The starting design is a 63-residue helical minibinder: RSPIFEKGLRLAKEKVDRGEGKDANEILKSVYAQIGPEDIEAIIQDPELAELHQLVKEQIRRQ

Its target is the eukaryotic AP complex subunit sigma: MVLQYILVQNRQGKTRLAKWYNAYSDTEKIKLMGEVHRLVAARDQRYQSNFVELGNYKVIYRRYAGLFFCIVVDESDNELFYLEAIHLFVEVLDTFFGNVCELDLVFNFYKVYAILDEVFLAGELEETSKKVVLARLEEIDKAS

Co-folded model of the target and the binder:
């Protein structure tokens, strides 16, 4: 499976969102979260194409709202595709929450995970239309 | 407590109470640019500020 996991971390390395598409032990999860943080946190935020290697894997990331949005994949043929997926996820969050911030992730984590799952179904990028994702989330928000 | 966050949040509340959601959101944007990780942790542990932030965000969304 190409998509391994998705992390959203703050500048201090606190993980605010984690979605694992492979079986990892708790010890492995802690190690991977630390490695991703060390790798992305020191980089200059003016990078337009944010790709960095982690062993045999690639980390595709975007810095936004004081957070690092990271997708980790085992295959690099579609790096731009995953970067576009991060952009979509961030844009949906920003539209849904109206200027998304770290506090929104902490206090509304159920909605954040729902948004993630609308964009990334079963470890694949399922929906690529911001309008469609937002319409589905609006229906979910009204039902709650 | 974060004085920058609290002051900005209360100003944003005043704006959104008057139906000025765009102005309220611009105030929050400015506040978010000024606070750091220590401020975030302090806000998370302050139930009054956390509730006020949620209320303001929800009111902005409705406008």
């Amino acid at each position: 499976m190409v998509l391994q996991y998705i992390l959203v971390q703050n500048r201090q390395g606190k993980t605010r969102l984690a979605k694992w598409y492979n079986a990892y032990s708790d010890t492995e999860k802690i190690k991977l979260m630390g490695e991703v943080h060390r790798l992305v946190a020191a980089r200059d935020q003016r990078y337009q194409s944010n790709f960095v290697e982690l062993g045999n894997y690639k980390v595709i990331y975007r810095r936004y709202a004081g957070l690092f949005f990271c997708i980790v994949v085992d295959e690099s043929d579609n790096e731009l595709f995953y970067l576009e997926a991060i952009h979509l996820f961030v844009e949906v969050l920003d539209t849904f929450f109206g200027n998304v911030c770290e506090l929104d992730l902490v206090f509304n984590f159920y909605k954040v995970y729902a948004i993630l799952d609308e964009v990334f179904l079963a470890g694949e990028l399922e929906e690529t239309s911001k309008k469609v994702v937002l319409a589905r989330l609006e229906e979910i928000d009204k039902a709650s | 407590r974060s004085p920058i966050f609290e002051k900005g949040l209360r100003l944003a509340k005043e704006k959104v109470d008057r139906g000025e959601g765009k102005d309220a959101n611009e105030i929050l944007k400015s506040v978010y640019a000024q606070i750091g990780p220590e401020d975030i942790e302090a806000i998370i542990q302050d139930p009054e500020l956390a509730e006020l932030h949620q209320l303001v965000k929800e009111q902005i969304r409705r406008q």

Every structure and outcome described here is computed rather than measured. The binder gathers Phe5, Ile40, Ile43 and His53 around the target's Leu103, while its Ile44 and Ala50 meet the target's Phe107. Salt bridges flank this nonpolar patch, linking binder Glu41, Lys57 and Arg61 to target Arg16, Asp104 and Asp141, respectively. Each step alters the baseline, the best binder so far, and is compared with it.

Problem. Binder Lys29 rests on target Asn99. Binder Lys57 pairs with target Asp104 and hydrogen-bonds to the backbone of Phe97, Gly98 and Asn99. What does Lys29Leu/Lys57Trp do?

Solution. Predicted affinity falls sharply, and no reliable pose emerges. Tryptophan may be too bulky beside the target's loop, but either substitution could be responsible.

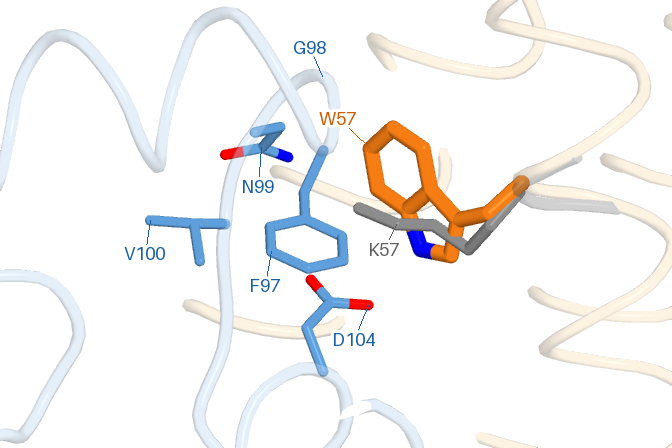
Lys57Trp overlaid on the earlier pose, with the old side chain gray, the new one orange, and target residues, including Phe97 and Asp104, blue. In every panel, a dashed line is a polar contact in that particular model; the description keeps to bonds found in a majority of the models.

Problem. Binder Glu41 forms a salt bridge with target Arg16. How does Glu41Gly fare?

Solution. The modelled interaction gets much weaker, and the binder cannot be placed with confidence. Glycine removes the charge pair and probably loosens the helix too.

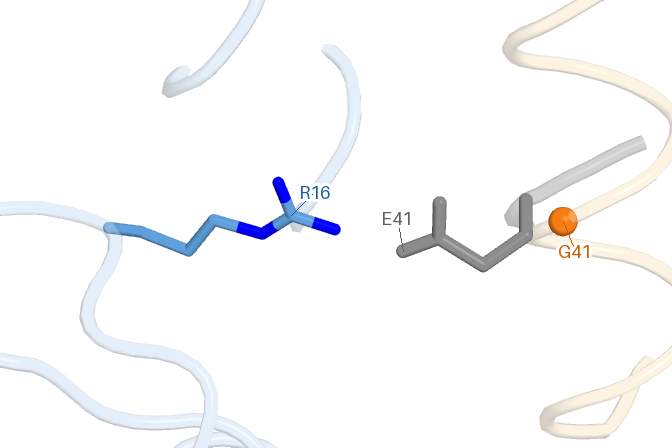
Glu41Gly overlaid on the earlier pose, beside target Arg16.

Problem. Binder Asn25 only grazes target Gly98 and Asn99. What follows from Asn25Leu?

Solution. Predicted binding is greatly reduced, leaving the pose uncertain. So light a contact hardly explains this, though leucine may suit the loop's polar backbone poorly.

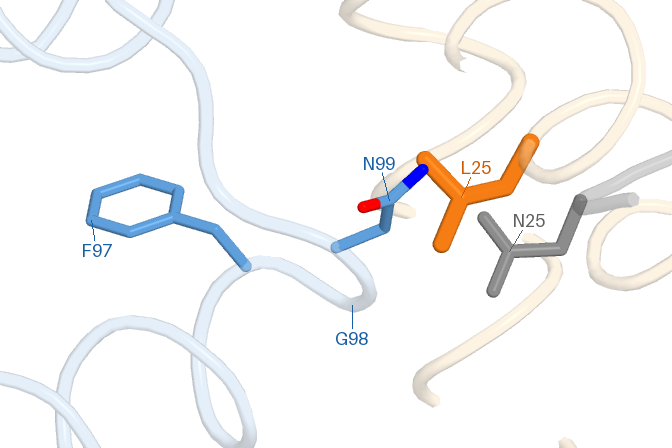
Asn25Leu overlaid on the earlier pose, near target Phe97, Gly98 and Asn99.

Problem. Pro47, in the binder's fourth helix, makes no lasting contact with the target. What is the effect of Pro47Lys?

Solution. Predicted affinity rises, and Lys47 joins the baseline. It has no steady partner either, so the contacts offer no explanation. Replacing proline may benefit the helix.

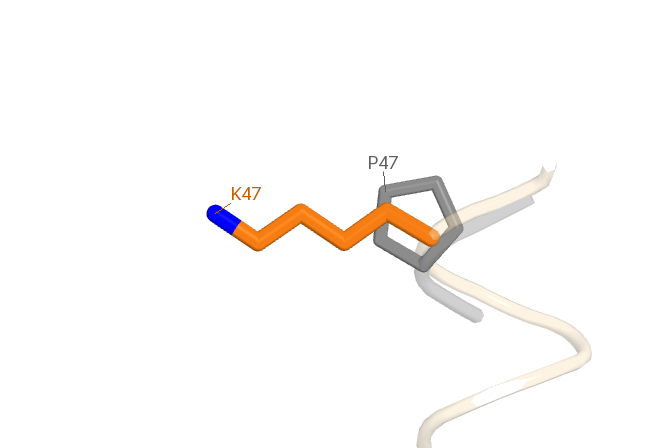
Pro47Lys, with no target residue close enough to draw.

Problem. Binder Arg61 touches target Phe96 and pairs with Asp141, but lies near the target's positive Lys111. What happens with Arg61Leu?

Solution. Predicted binding is essentially unchanged, so Arg61 stays. Leucine contacts target Phe97, and binder Asn25 gains a hydrogen bond to the target's Gly98 backbone. These gains and the relief of repulsion may offset the lost salt bridge.

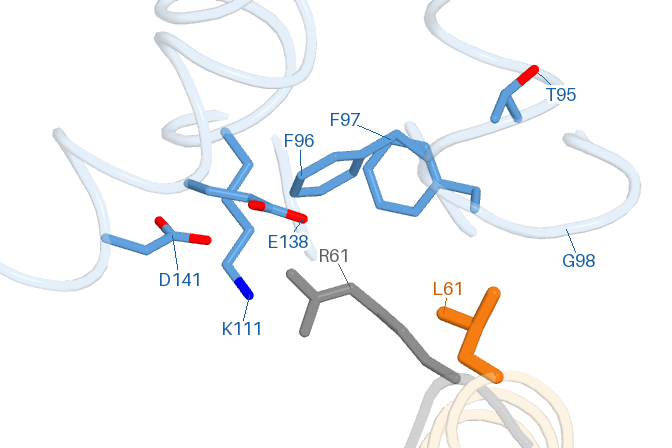
Arg61Leu among target residues including Phe96, Phe97, Lys111 and Asp141.

Problem. Binder Ala50 sits against target Phe107. How does Ala50Lys compare?

Solution. It is about level by the score and is not kept. Lysine still meets the ring, which gains contact with binder His53 and loses it with Ile44, plausibly an even trade.

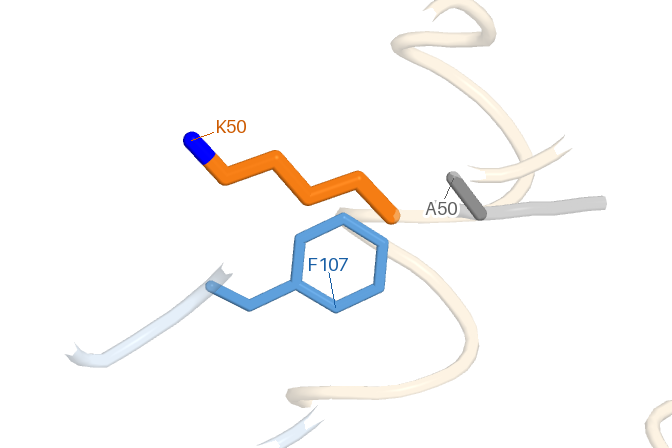
Ala50Lys beside target Phe107.

Problem. Binder Lys29 and Tyr32 lean on target Asn99 and Cys101, respectively. What comes of Lys29Arg/Tyr32Phe?

Solution. The pair is computed to be strongly unfavorable. The binder shifts, bringing Arg29 to target Ala65 and Cys101, and Phe32 to target Leu103. Binder Phe5, Ile40 and Ile43 all leave that leucine, which probably outweighs the new contacts. Neither substitution can be blamed alone.

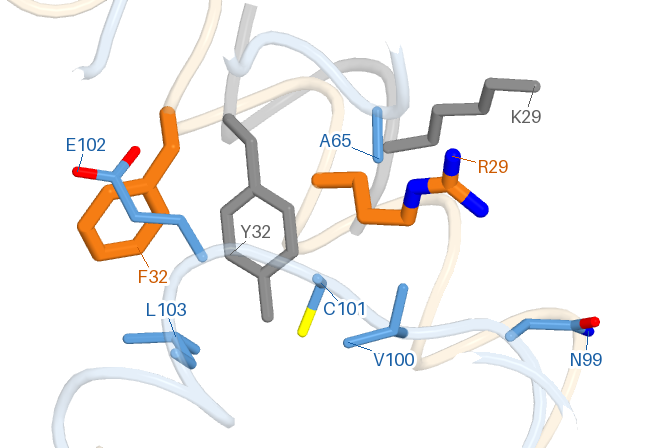
Lys29Arg/Tyr32Phe near target Ala65, Asn99, Cys101 and Leu103, with the old binder overlaid on the new pose.

Problem. Binder Ile40 lies against target Glu102 and Leu103. What does Ile40Asn do?

Solution. Predicted affinity falls steeply, with no dependable pose. A polar amide is probably costly to bury where a hydrocarbon side chain sat.

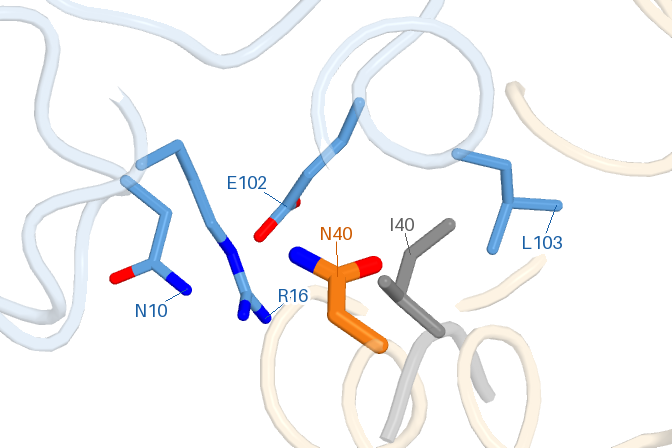
Ile40Asn overlaid on the earlier pose, near target Glu102 and Leu103.

Problem. Binder Ala50 offers target Phe107 a methyl group. What is the result of Ala50Phe?

Solution. The modelled interaction gets stronger, and Phe50 is carried forward. Its ring reaches target Leu103, Val106 and Phe107. Binder Ile44 moves from target Phe107 to Leu103, and binder Gln54 gains a hydrogen bond to target Asp104. Fuller coverage of the nonpolar patch is the likely benefit.

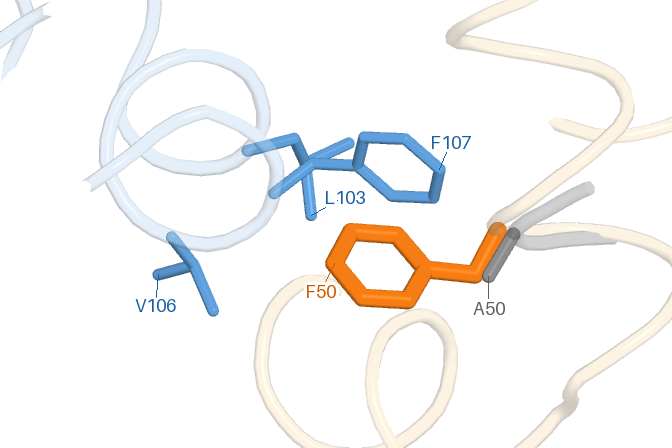
Ala50Phe with target Leu103, Val106 and Phe107.

Problem. Binder Ile43 touches target Leu103. How does Ile43Leu fare?

Solution. It is far inferior by the score. Leucine keeps that contact, but binder Ile44 and Phe50 lose target Leu103, and Phe50 also loses target Val106. Moving the side chain's branch seems to disturb its neighbors' fit.

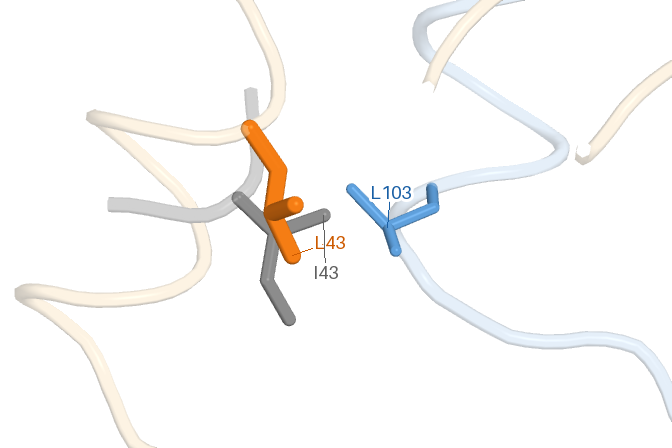
Ile43Leu beside target Leu103.

Problem. Binder Tyr32 rests on target Asn99 and Cys101. What follows from Tyr32Trp?

Solution. Predicted binding is much reduced. In a shifted pose, tryptophan hydrogen-bonds to target Glu102 and contacts Leu103, while binder Phe5 and Ile40 lose their hold there. The larger ring apparently displaces packing that new hydrogen bonds cannot replace.

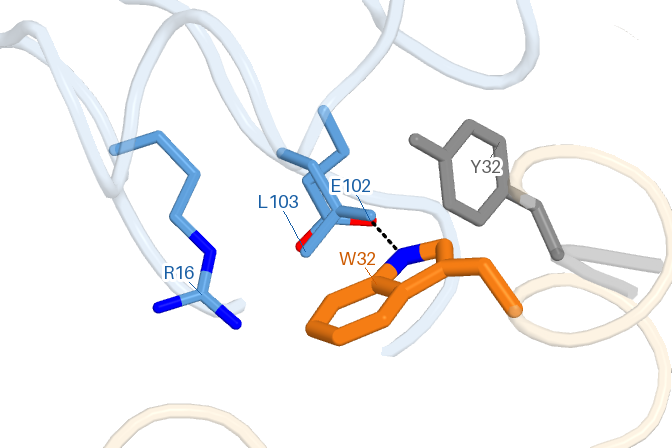
Tyr32Trp near target Arg16, Glu102 and Leu103, with the old binder overlaid on the new pose.

Problem. Binder Leu28 has no regular target partner, while binder Phe50 covers target Leu103, Val106 and Phe107. What happens with Leu28Glu/Phe50Ile?

Solution. The modelled interaction gets far weaker, and no clear pose is found. Isoleucine may lack the ring's reach, or glutamate may destabilize the binder's fold. This step cannot separate the two.

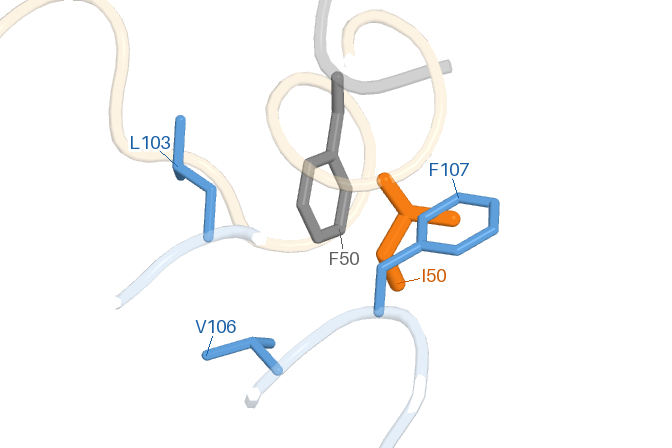
Phe50Ile overlaid on the earlier pose, with target Leu103, Val106 and Phe107.

Problem. Binder Gln54 hydrogen-bonds to target Asp104 and Asn108 and touches Phe107. What is the effect of Gln54Ile?

Solution. Predicted affinity drops a long way. Isoleucine still touches target Phe107 but cannot make those hydrogen bonds, and binder Phe50 slips off target Leu103 and Val106. The amide probably helps position this helix.

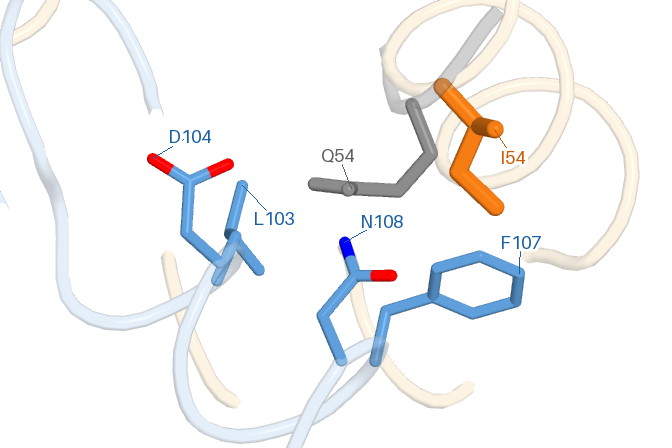
Gln54Ile with target Leu103, Asp104, Phe107 and Asn108.

Problem. Binder Lys57 engages target Asp104 and the backbone from Phe97 to Asn99. What does the charge reversal Lys57Glu do?

Solution. Predicted binding hardly changes, and Lys57 stays. The binder shifts, with glutamate against target Phe97 and binder Asn25 and Lys29 now hydrogen-bonding to the loop's backbone. That rearrangement may compensate for the lost bonds.

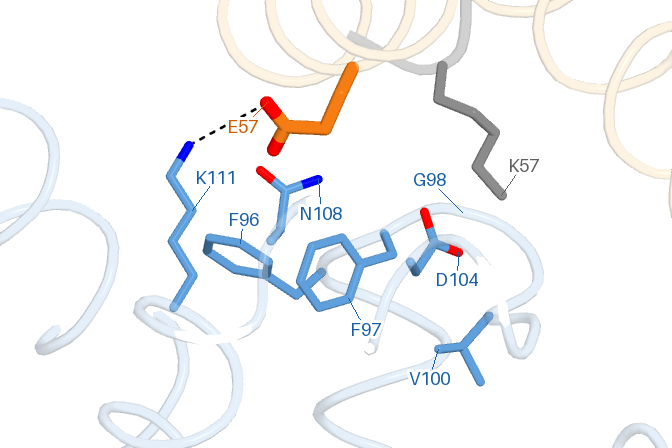
Lys57Glu among target residues including Phe97, Gly98, Asp104 and Lys111.

Problem. Binder Ile40 contacts target Glu102 and Leu103. How does Ile40Val compare?

Solution. The substitution is computed to be roughly neutral and is not adopted. Valine keeps both contacts. Set against asparagine, this suggests that nonpolar character matters more here than exact size.

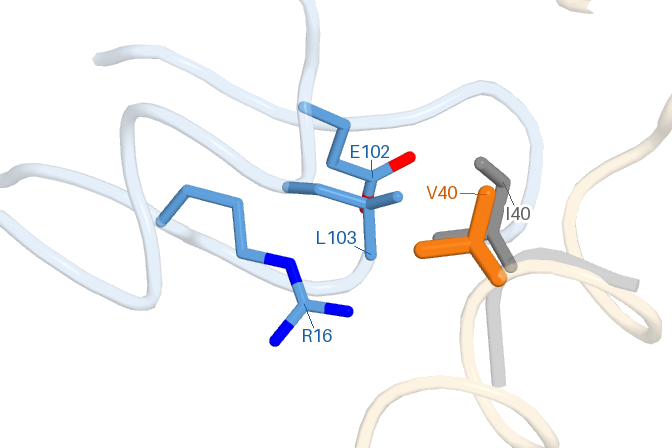
Ile40Val with target Arg16, Glu102 and Leu103.

Problem. Binder Ile40 and Phe50 together span target Glu102, Leu103, Val106 and Phe107. What comes of Ile40Asn/Phe50Gln?

Solution. Predicted binding is severely reduced, with no trustworthy pose. Ile40Asn alone has a similar effect on an earlier baseline, so glutamine's share is unknown.

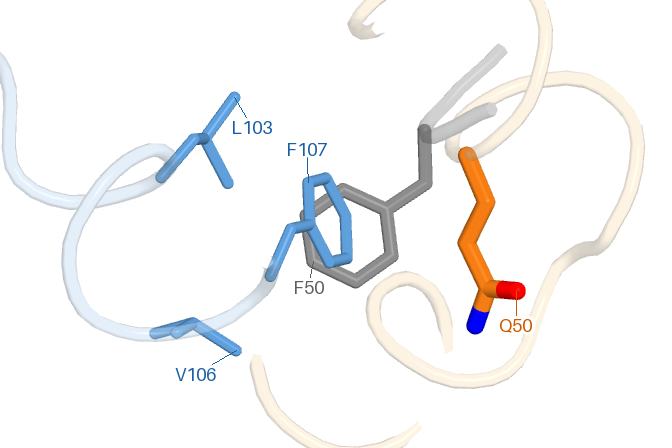
Phe50Gln overlaid on the earlier pose, with target Leu103, Val106 and Phe107.

Problem. Binder Pro37 touches target Arg11 and Gln12, while binder Asp39 has no consistent target contact. What results from Pro37Gln/Asp39Glu?

Solution. Predicted binding is improved, and both substitutions are kept. Gln37 lies against target Asn10 and Gln12 and hydrogen-bonds to Glu102. Binder Glu39 finds no steady partner, and Ile40 loses target Leu103. The new hydrogen bond is a plausible cause, though neither substitution is tested alone.

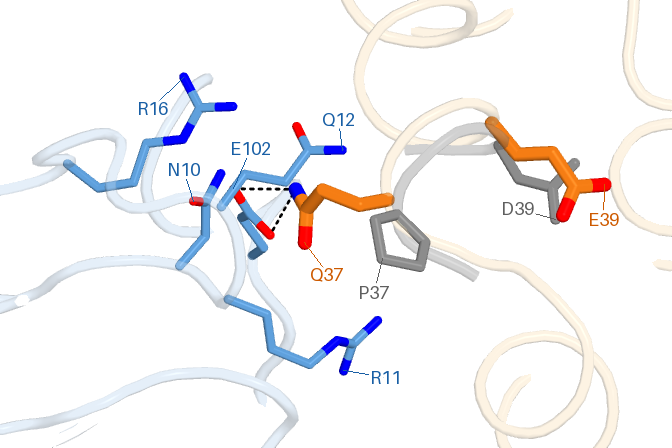
Pro37Gln/Asp39Glu with target Asn10, Arg11, Gln12, Arg16 and Glu102.

The best design overall, far superior to the start by the score, carries Pro37Gln/Asp39Glu/Pro47Lys/Ala50Phe: RSPIFEKGLRLAKEKVDRGEGKDANEILKSVYAQIGQEEIEAIIQDKELFELHQLVKEQIRRQ

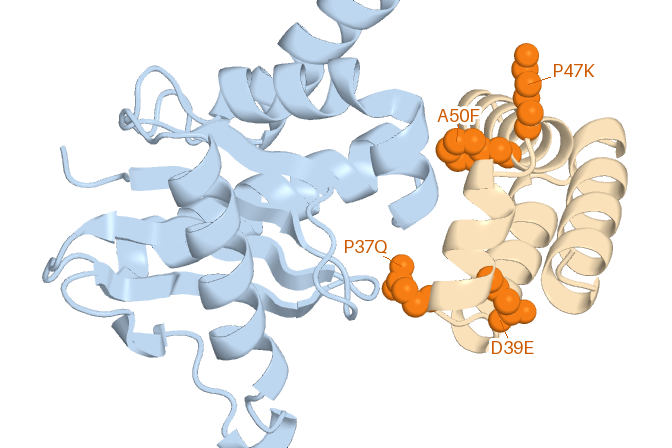
The whole final complex, with the target pale blue, the binder pale orange, and side chains that differ from the start as orange spheres.

The predictions favor a binder that closely covers the target's Leu103, Val106 and Phe107. On the binder, this calls for phenylalanine at 50, isoleucine rather than leucine at 43, and isoleucine or valine at 40, with Phe5, Ile44 and His53 completing the packing.

Around that patch they favor polar partners: binder Glu41 for target Arg16, binder Gln54 for target Asp104 and Asn108, and binder Asn25 and Tyr32 beside the target's loop at Asn99. They also prefer lysine to proline at binder position 47, and Gln37 together with Glu39. The salt bridges at binder positions 57 and 61 appear replaceable when other contacts compensate.

The predictions weigh against asparagine at binder position 40, glycine at 41, nonpolar replacements at 25 or 54, and tryptophan at 32. Even a conservative substitution can sharply lower predicted affinity, and several of the costliest steps here pull neighboring side chains off the target's Leu103.